Nanobody substitutions against an SMI1/KNR4 family protein

The surface covered by this nanobody was a patchwork of strands, loops and the side of a helix, with exposed hydrophobic side chains lying beside acidic ones. It belonged to an SMI1/KNR4 family protein from Chryseobacterium sp. KBW03. All structures and binding effects described here were computed, not measured.

Target sequence: MGVQPDMIKAKEKELSIQLTDELSIFFQNISKLILEGVEINFTELADETIQKKQYLTLGEFWLYGDGDQLLYNLENHHIYIFAHENQPPKAIKVANSFTDFIEKKLVTYLKEYE

Starting nanobody: QVQLQESGGGLVQAGGSLRLSCAASGTTYGILSMGWYRQAPGKEREFVATITSIDIIIYADSVKGRFTISRDNAKNTVYLQMNSLKPEDTAVYYCAVRRRLSGSPRDFSIYWGQGTQVTVSS

This is the structural model for those sequences.
Amino acid sequence: MGVQPDMIKAKEKELSIQLTDELSIFFQNISKLILEGVEINFTELADETIQKKQYLTLGEFWLYGDGDQLLYNLENHHIYIFAHENQPPKAIKVANSFTDFIEKKLVTYLKEYE
Amino acid sequence: QVQLQESGGGLVQAGGSLRLSCAASGTTYGILSMGWYRQAPGKEREFVATITSIDIIIYADSVKGRFTISRDNAKNTVYLQMNSLKPEDTAVYYCAVRRRLSGSPRDFSIYWGQGTQVTVSS
């Protein structure tokens, strides 16, 4: 079940950001994704500054550490995880776009272990 | 429920190469990632490399550019190609598999191999 456009606008106002088309379109189709170690949830979107860079937290990534934050960089629109258990903790890029991340996740998962 | 069998360790001179293999058997449904850790004498086990079920690969900074992780899905096997080996790479290398136990990604277990010794002489 997707998020209505007026709820997306409300979230944008709450966070003082504008979602890109790829994020807005995704959330209009699905408000919450839980799929094999990746969680993305519209209601838990949050603005976060890490090492002077602005990110939107999308959810959690359990394929590397225990619940690393899944991040969308608001400047370059790349996807990162915040590897909080690394020494030092750091953001690691994992995809060049949200669309690429989602397609890679879905294709690899469905093909790999079924 | 998951059994891991490592192979490919050994003694090599600095600058040399080794290829580690880890075959998973048993309940192989729900694997989230397969990877490698290592432990040198007197040190804590440290991360080396992992490949996730969604084909995302992550390396430790100390091995990036020298080591390559890959997998063969038909054989449930992960490989670590280790090039340009240094004496600092000397350690027991452990295969690790993160596997989901339920529909929640928070409900997982990590399975470990017995380890394979890699020794790099100077």
């Amino acid at each position: 079940m997707g998020v209505q456009p007026d709820m997306i606008k409300a979230k944008e106002k709450e966070l003082s950001i504008q979602l890109t088309d790829e994020l807005s379109i995704f959330f209009q189709n699905i408000s919450k994704l839980i799929l094999e170690g990746v969680e993305i949830n519209f209601t838990e979107l949050a603005d976060e500054t890490i090492q002077k860079k602005q990110y939107l937290t999308l959810g959690e990534f359990w394929l590397y550490g225990d619940g690393d934050q899944l991040l969308y960089n608001l400047e370059n629109h790349h996807i990162y995880i915040f590897a909080h258990e690394n020494q030092p903790p750091k953001a690691i890029k994992v995809a060049n776009s949200f669309t690429d991340f989602i397609e890679k996740k879905l294709v690899t998962y469905l093909k790999e272990y079924e | 429920q998951v059994q891991l069998q490592e192979s490919g360790g050994g003694l090599v001179q600095a600058g040399g190469s080794l290829r580690l293999s880890c075959a998973a058997s048993g309940t192989t449904y729900g694997i989230l990632s397969m990877g490698w850790y290592r432990q040198a004498p007197g040190k804590e086990r440290e991360f080396v490399a992992t490949i996730t079920s969604i084909d995302i690969i992550i390396y430790a900074d100390s091995v990036k550019g020298r080591f390559t992780i890959s997998r063969d899905n038909a054989k449930n096997t992960v490989y670590l190609q280790m090039n340009s080996l240094k004496p600092e790479d000397t350690a027991v290398y452990y295969c690790a598999v993160r596997r989901r136990l339920s529909g929640s990604p928070r409900d997982f277990s990590i399975y470990w191999g017995q380890g394979t010794q890699v020794t790099v002489s100077s």

Residues are numbered sequentially along each chain, without an antibody numbering scheme. At the start, the binder's CDR1 and CDR2 loops gathered around target L63, with CDR2 extending over F61, Y64 and V94. CDR3 set arginines against the target's E36, E39, E60 and D66.

A script made each variant from the working design, meaning the best one so far. Substitutions were carried forward only when the variant improved on it.

1. Y29L and L32F changed CDR1, where Y29 had no consistent contact with the target and L32 rested on target E36 and L63. Predicted binding went sharply downward, and the nanobody could not be placed with confidence. Phenylalanine may have been too bulky for the leucine's spot, though a contribution from Y29L could not be excluded.

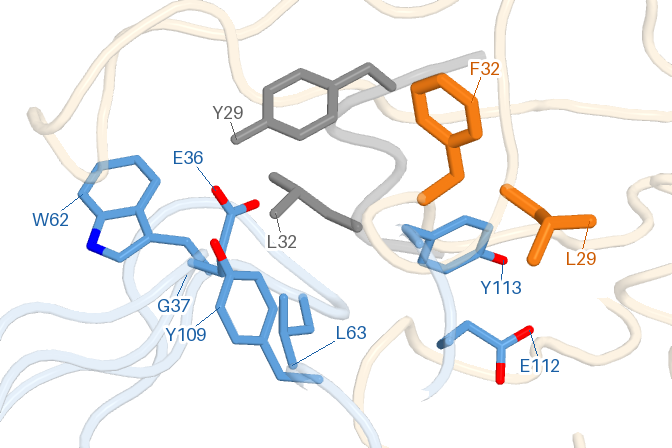
L32F in the Y29L/L32F variant, overlaid on the earlier pose, with the old side chain gray, the new one orange and target residues such as E36 and L63 blue. The close-ups each come from a single predicted structure, whose polar contacts are dashed; a bond that most other predictions lack is treated as absent in the text.

2. S53Y replaced a CDR2 serine that only grazed target E36, L63, K105 and T108. The prediction classed it as affinity-enhancing, and it entered the working design. The tyrosine lay against target E36 and L63 and hydrogen-bonded to K105 and the backbone of E36. Its longer reach probably bridged a gap, outweighing the loss of contacts between binder I54 and target F101 and between binder P105 and target W62.

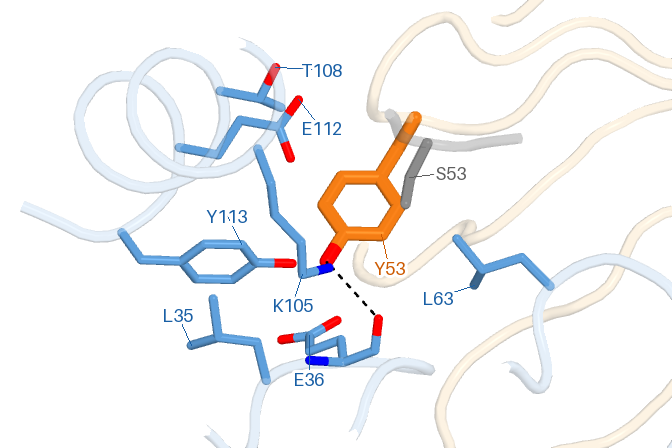
S53Y beside target E36, L63, K105 and T108.

3. I54A and I56Y altered neighboring CDR2 isoleucines. I54 touched target L63, K105 and T108, while I56 sat against target F61, V94 and F101. In this variant, modelled recognition of the target was far poorer, with no reliable binding geometry. Alanine would give up hydrophobic packing and tyrosine might crowd its neighbors, so either could have been responsible.

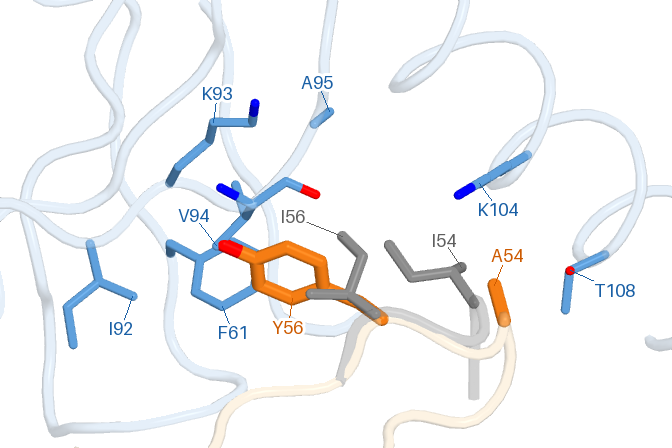
I56Y and I54A overlaid on the earlier pose, near target F61, V94 and T108.

4. T52V in CDR2 came with R98E in CDR3. T52 touched target L63. R98 formed a salt bridge with target D66, hydrogen-bonded to the backbone of W62 and Y64, and lay along L63 and G65. The expected effect was much weaker binding, and no convincing complex emerged. The charge reversal was the likelier cause, since glutamate would repel target D66 and could not donate arginine's hydrogen bonds, but it was not tested alone.

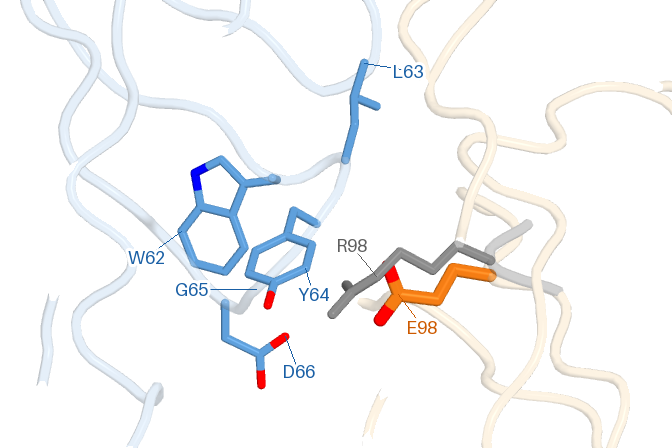
R98E overlaid on the earlier pose, against the target loop from W62 to D66.

5. P105E and R106N changed adjacent CDR3 residues. P105 contacted target I34, G37 and E39, while R106 paired with target E39 and E60 and leaned on W62. Computed binding fell steeply, leaving the nanobody's position uncertain. Together the substitutions removed a positive charge and added a negative one beside the target's glutamates, plausibly turning attraction into repulsion.

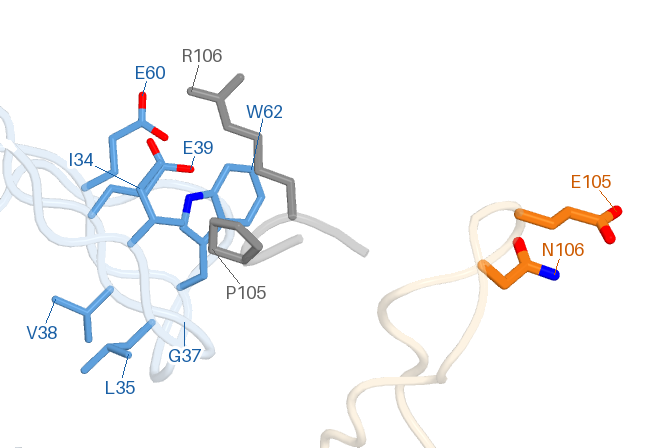
P105E and R106N overlaid on the earlier pose, near target E39, E60 and W62.

6. L32D put an acid in CDR1, and Y53S restored the original CDR2 serine. Both outgoing residues touched target E36 and L63, and Y53 also supplied hydrogen bonds. The pair was predicted to be strongly affinity-reducing. D32 kept contact with target L63 but not E36, and S53 only brushed the surface. Farther away, binder R98 lost its salt bridge to target D66 and its hydrogen bond to Y64, and binder K64 approached the similarly charged target K90. Repulsion between the new aspartate and target E36 may have compounded the loss of the tyrosine.

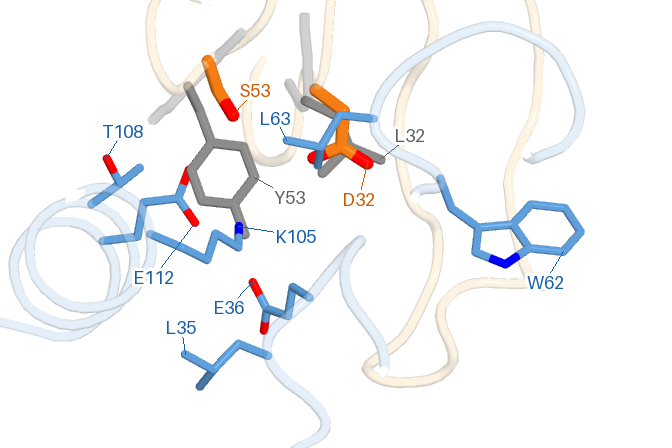
Y53S and L32D with target E36, L63 and K105.

7. R100T shortened a CDR3 arginine that lay against target E36 and formed a salt bridge with it. Predicted recognition of the target was poorer. Threonine scarcely reached E36, and although binder P105 regained its contact with target W62, that did not make up the difference. The salt bridge therefore seemed useful, even though the modelled complex survived without it.

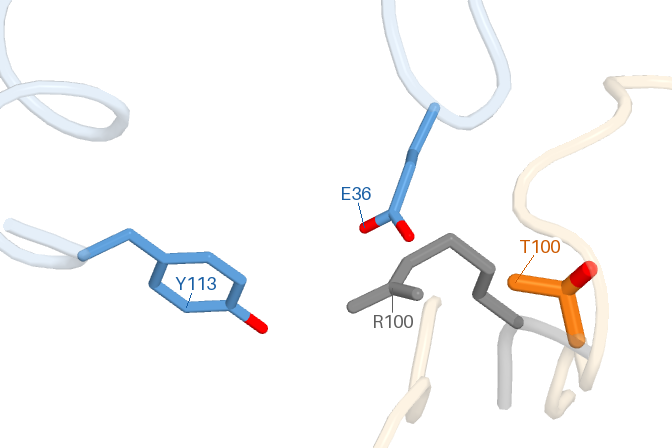
R100T with target E36 and Y113.

8. Y53F and I58Y both fell in CDR2. Y53 packed against target E36 and L63 and hydrogen-bonded to E36 and K105, while I58 touched target Y64 and I92. Binding was expected to become much weaker, and the model gave no dependable pose. Removing a hydrogen-bonding hydroxyl at position 53 could have hurt, as could adding one among the hydrophobic neighbors of position 58.

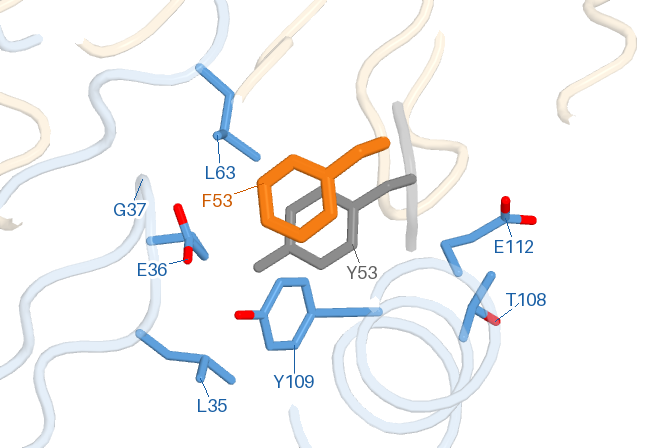
Y53F with target E36, L63 and T108.

9. T52L replaced the CDR2 threonine next to target L63, and F108I replaced a CDR3 ring lying on target W62 and D66. Predicted binding moved far downward. L52 reached target F61 as well as L63, while I108 kept only W62. Meanwhile, binder I56 lost target F61 and binder R98 lost target L63. The larger leucine may have gained its contact by displacing these neighbors, though the pairing left that unproven.

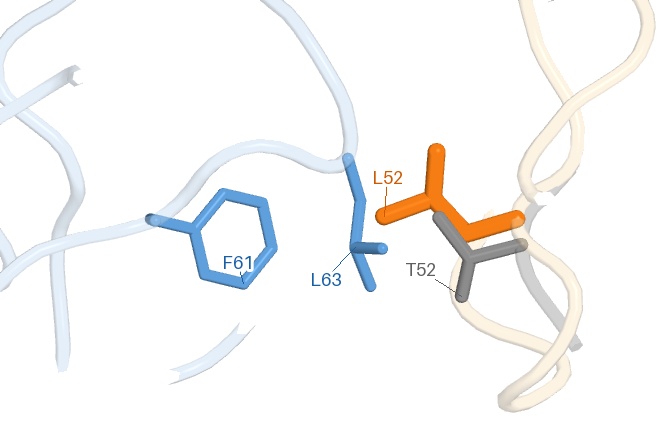
T52L with target F61 and L63.

10. Y53F was tried again, now with I54L. In CDR2, Y53 hydrogen-bonded to target E36 and K105, and I54 rested on target L63, K105 and T108. The computation put this variant in the strongly affinity-reducing class, without a trustworthy pose. Both variants containing Y53F had now fared badly, which suggested that the hydroxyl mattered, although each carried a second substitution that might also have disturbed packing.

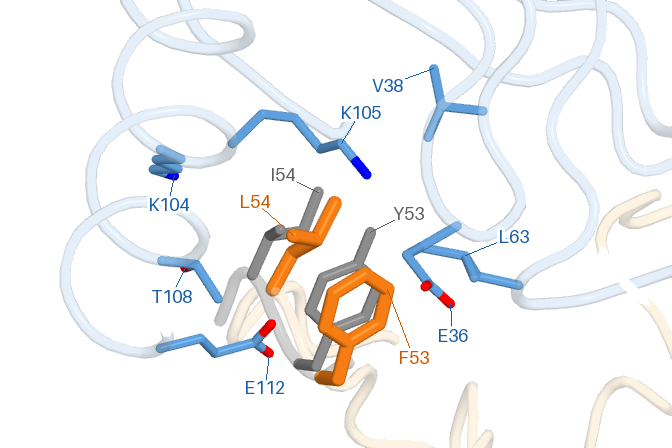
Y53F and I54L with target E36, L63, K105 and T108.

11. I58K placed a lysine where the CDR2 isoleucine met target Y64 and I92. Recognition was predicted to be much poorer, and no clear binding arrangement was found. This part of the target was largely hydrophobic, so the likely problem was the cost of taking a charged group out of water to cover it.

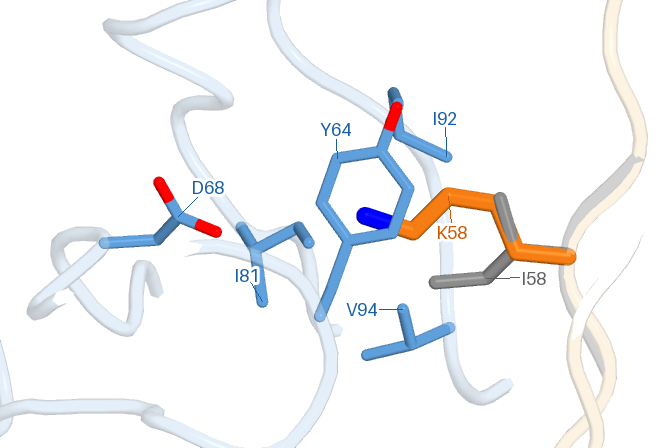
I58K overlaid on the earlier pose, near target Y64, I81, I92 and V94.

12. T52S and I56D made CDR2 more polar at T52, which touched target L63, and at I56, which touched target F61, V94 and F101. The computed effect was far weaker binding, with the complex left unresolved. Aspartate probably suited that greasy patch poorly, and losing threonine's methyl group may have added to the cost.

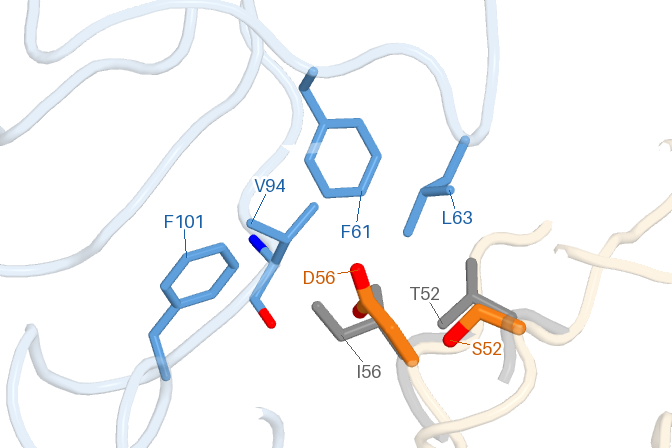
I56D and T52S overlaid on the earlier pose, near target F61, L63, V94 and F101.

13. I56W, on its own, exchanged the same isoleucine for tryptophan beside target F61, V94 and F101. Modelled binding dropped a long way, and the nanobody had no well-defined placement. Hydrophobic character alone was apparently not enough. Taken with the tyrosine and aspartate variants, this suggested that position 56 needed a side chain both nonpolar and compact.

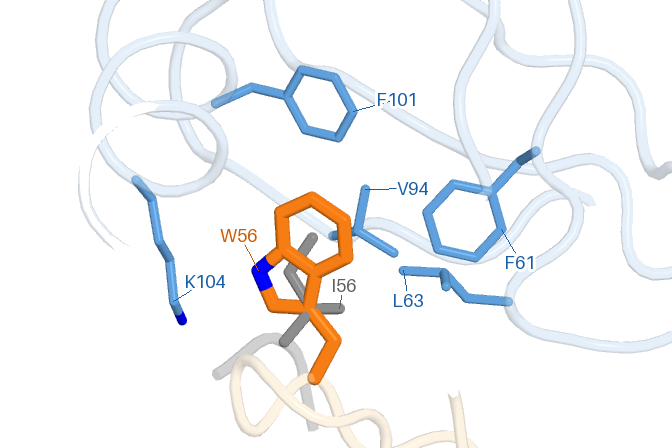
I56W with target F61, V94 and F101.

14. L32Y in CDR1 was combined with P105T in CDR3. L32 lay on target E36 and L63, and P105 on target I34, G37 and E39. The combination was classed as heavily affinity-reducing in the prediction, which offered no firm pose to inspect. A second poor result with a ring at position 32 hinted at limited room there, but the threonine's share remained unknown.

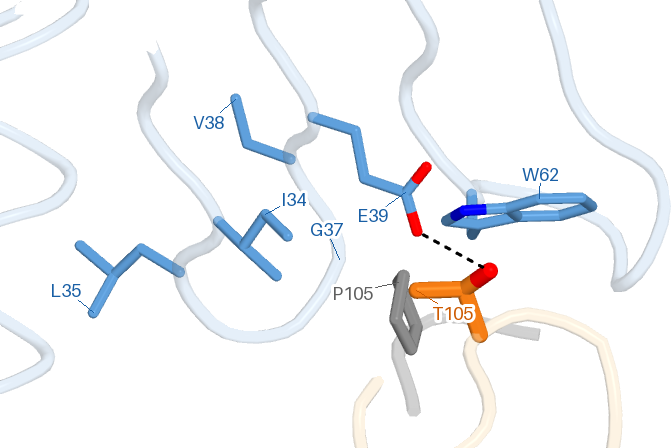
P105T with target I34, G37, E39 and W62.

15. I58F and F108I added a ring to CDR2 and took one from CDR3. I58 touched target Y64 and I92, and F108 touched target W62 and D66. Predicted recognition was better, and both substitutions joined S53Y in the working design. F58 kept the isoleucine's partners and also reached target F61, I81 and V94, whereas I108 retained only W62. Binder R98 traded its contact with target L63 for packing on Y64 and a hydrogen bond to the backbone of G65. Fuller coverage of the hydrophobic patch, without tyrosine's hydroxyl or lysine's charge, was a plausible explanation, but neither substitution was tested separately.

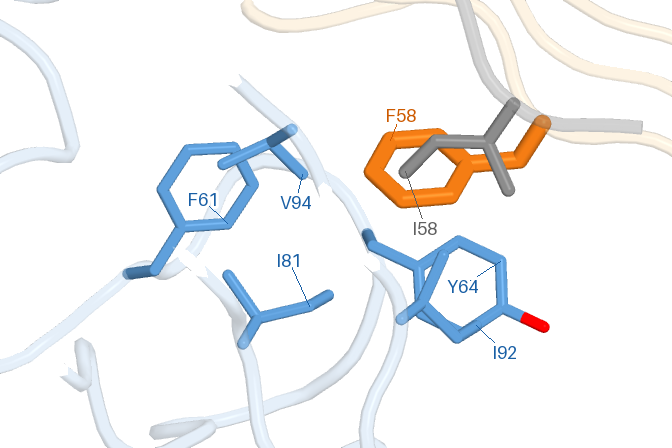
I58F with target F61, Y64, I81, I92 and V94.

16. R106L replaced the CDR3 arginine that formed salt bridges with target E39 and E60 and rested on W62. The expected result was much weaker binding, and the model did not settle on a credible complex. Leucine might still pack against tryptophan, but it could not pair with the glutamates. This pointed to arginine's charge and reach as important, consistent with the earlier variant containing R106N.

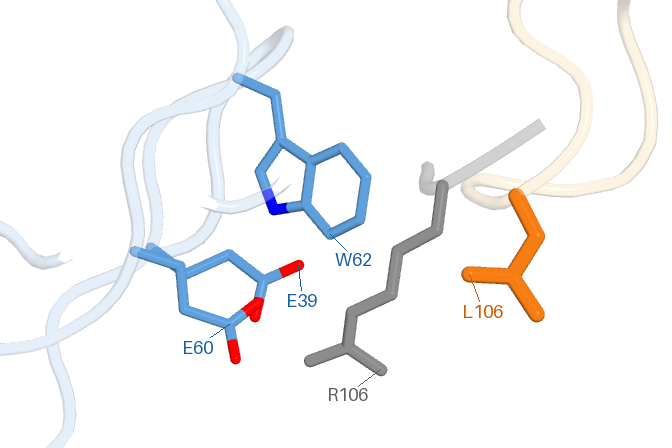
R106L overlaid on the earlier pose, near target E39, E60 and W62.

17. Y29R in CDR1 accompanied P105N in CDR3. Y29 had no lasting target contact, and in the current working design P105 only skimmed target E39. Predicted binding went upward, and both substitutions were kept. N105 hydrogen-bonded to target E39 and the backbone of L35 and G37, and it packed against G37 and W62. R29 still made no stable contact. A neutral amide seemed well suited to exposed backbone beside an acid, where glutamate might be repelled and threonine might fall short. An indirect contribution from R29, perhaps through its charge, remained possible.

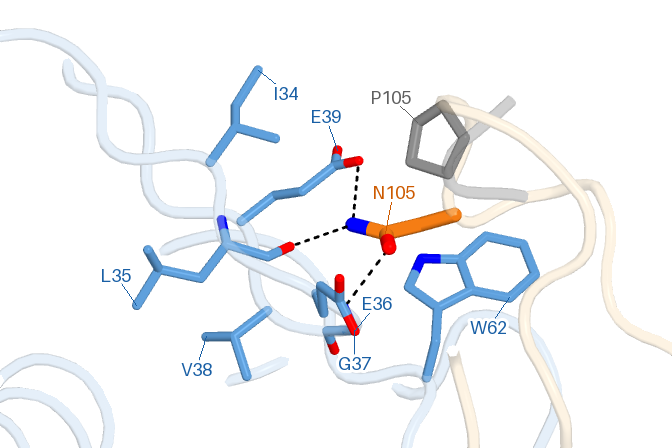
P105N with target L35, G37, E39 and W62.

The best design overall carried Y29R, S53Y, I58F, P105N and F108I. It was predicted to be far better than the starting nanobody, and its interface was modelled with confidence.

Final sequence: QVQLQESGGGLVQAGGSLRLSCAASGTTRGILSMGWYRQAPGKEREFVATITYIDIIFYADSVKGRFTISRDNAKNTVYLQMNSLKPEDTAVYYCAVRRRLSGSNRDISIYWGQGTQVTVSS

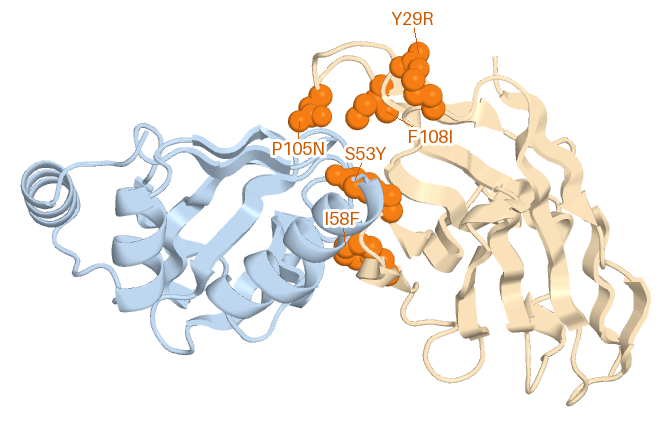
The whole final complex, with the target pale blue, the binder pale orange and the side chains that differ from the start as orange spheres.

The predictions favored a binder that covered the target's hydrophobic surface with closely fitting side chains. Binder L32, T52 and I54 surrounded target L63, a compact I56 met F61, V94 and F101, and the broader F58 spread across the patch from Y64 to I92. At binder position 53 they favored tyrosine, which could both pack and hydrogen-bond to the backbone of target E36. Binder S33, F47, T50 and D61 also made contacts but were never varied.

On the acidic side, the predictions favored keeping the binder's arginines: R98 for target D66 and the nearby backbone, R100 for E36, and R106 for E39 and E60. A neutral hydrogen-bonding asparagine appeared to suit binder position 105, while the individual value of R29 and I108 stayed uncertain. The clearest things to avoid were lysine at 58, tryptophan at 56 and loss of the arginine at 106 or, less severely, at 100. Paired substitutions also argued, more tentatively, against acids at 32, 56, 98 or 105, rings at 32, leucine at 52 and removal of the Y53 hydroxyl.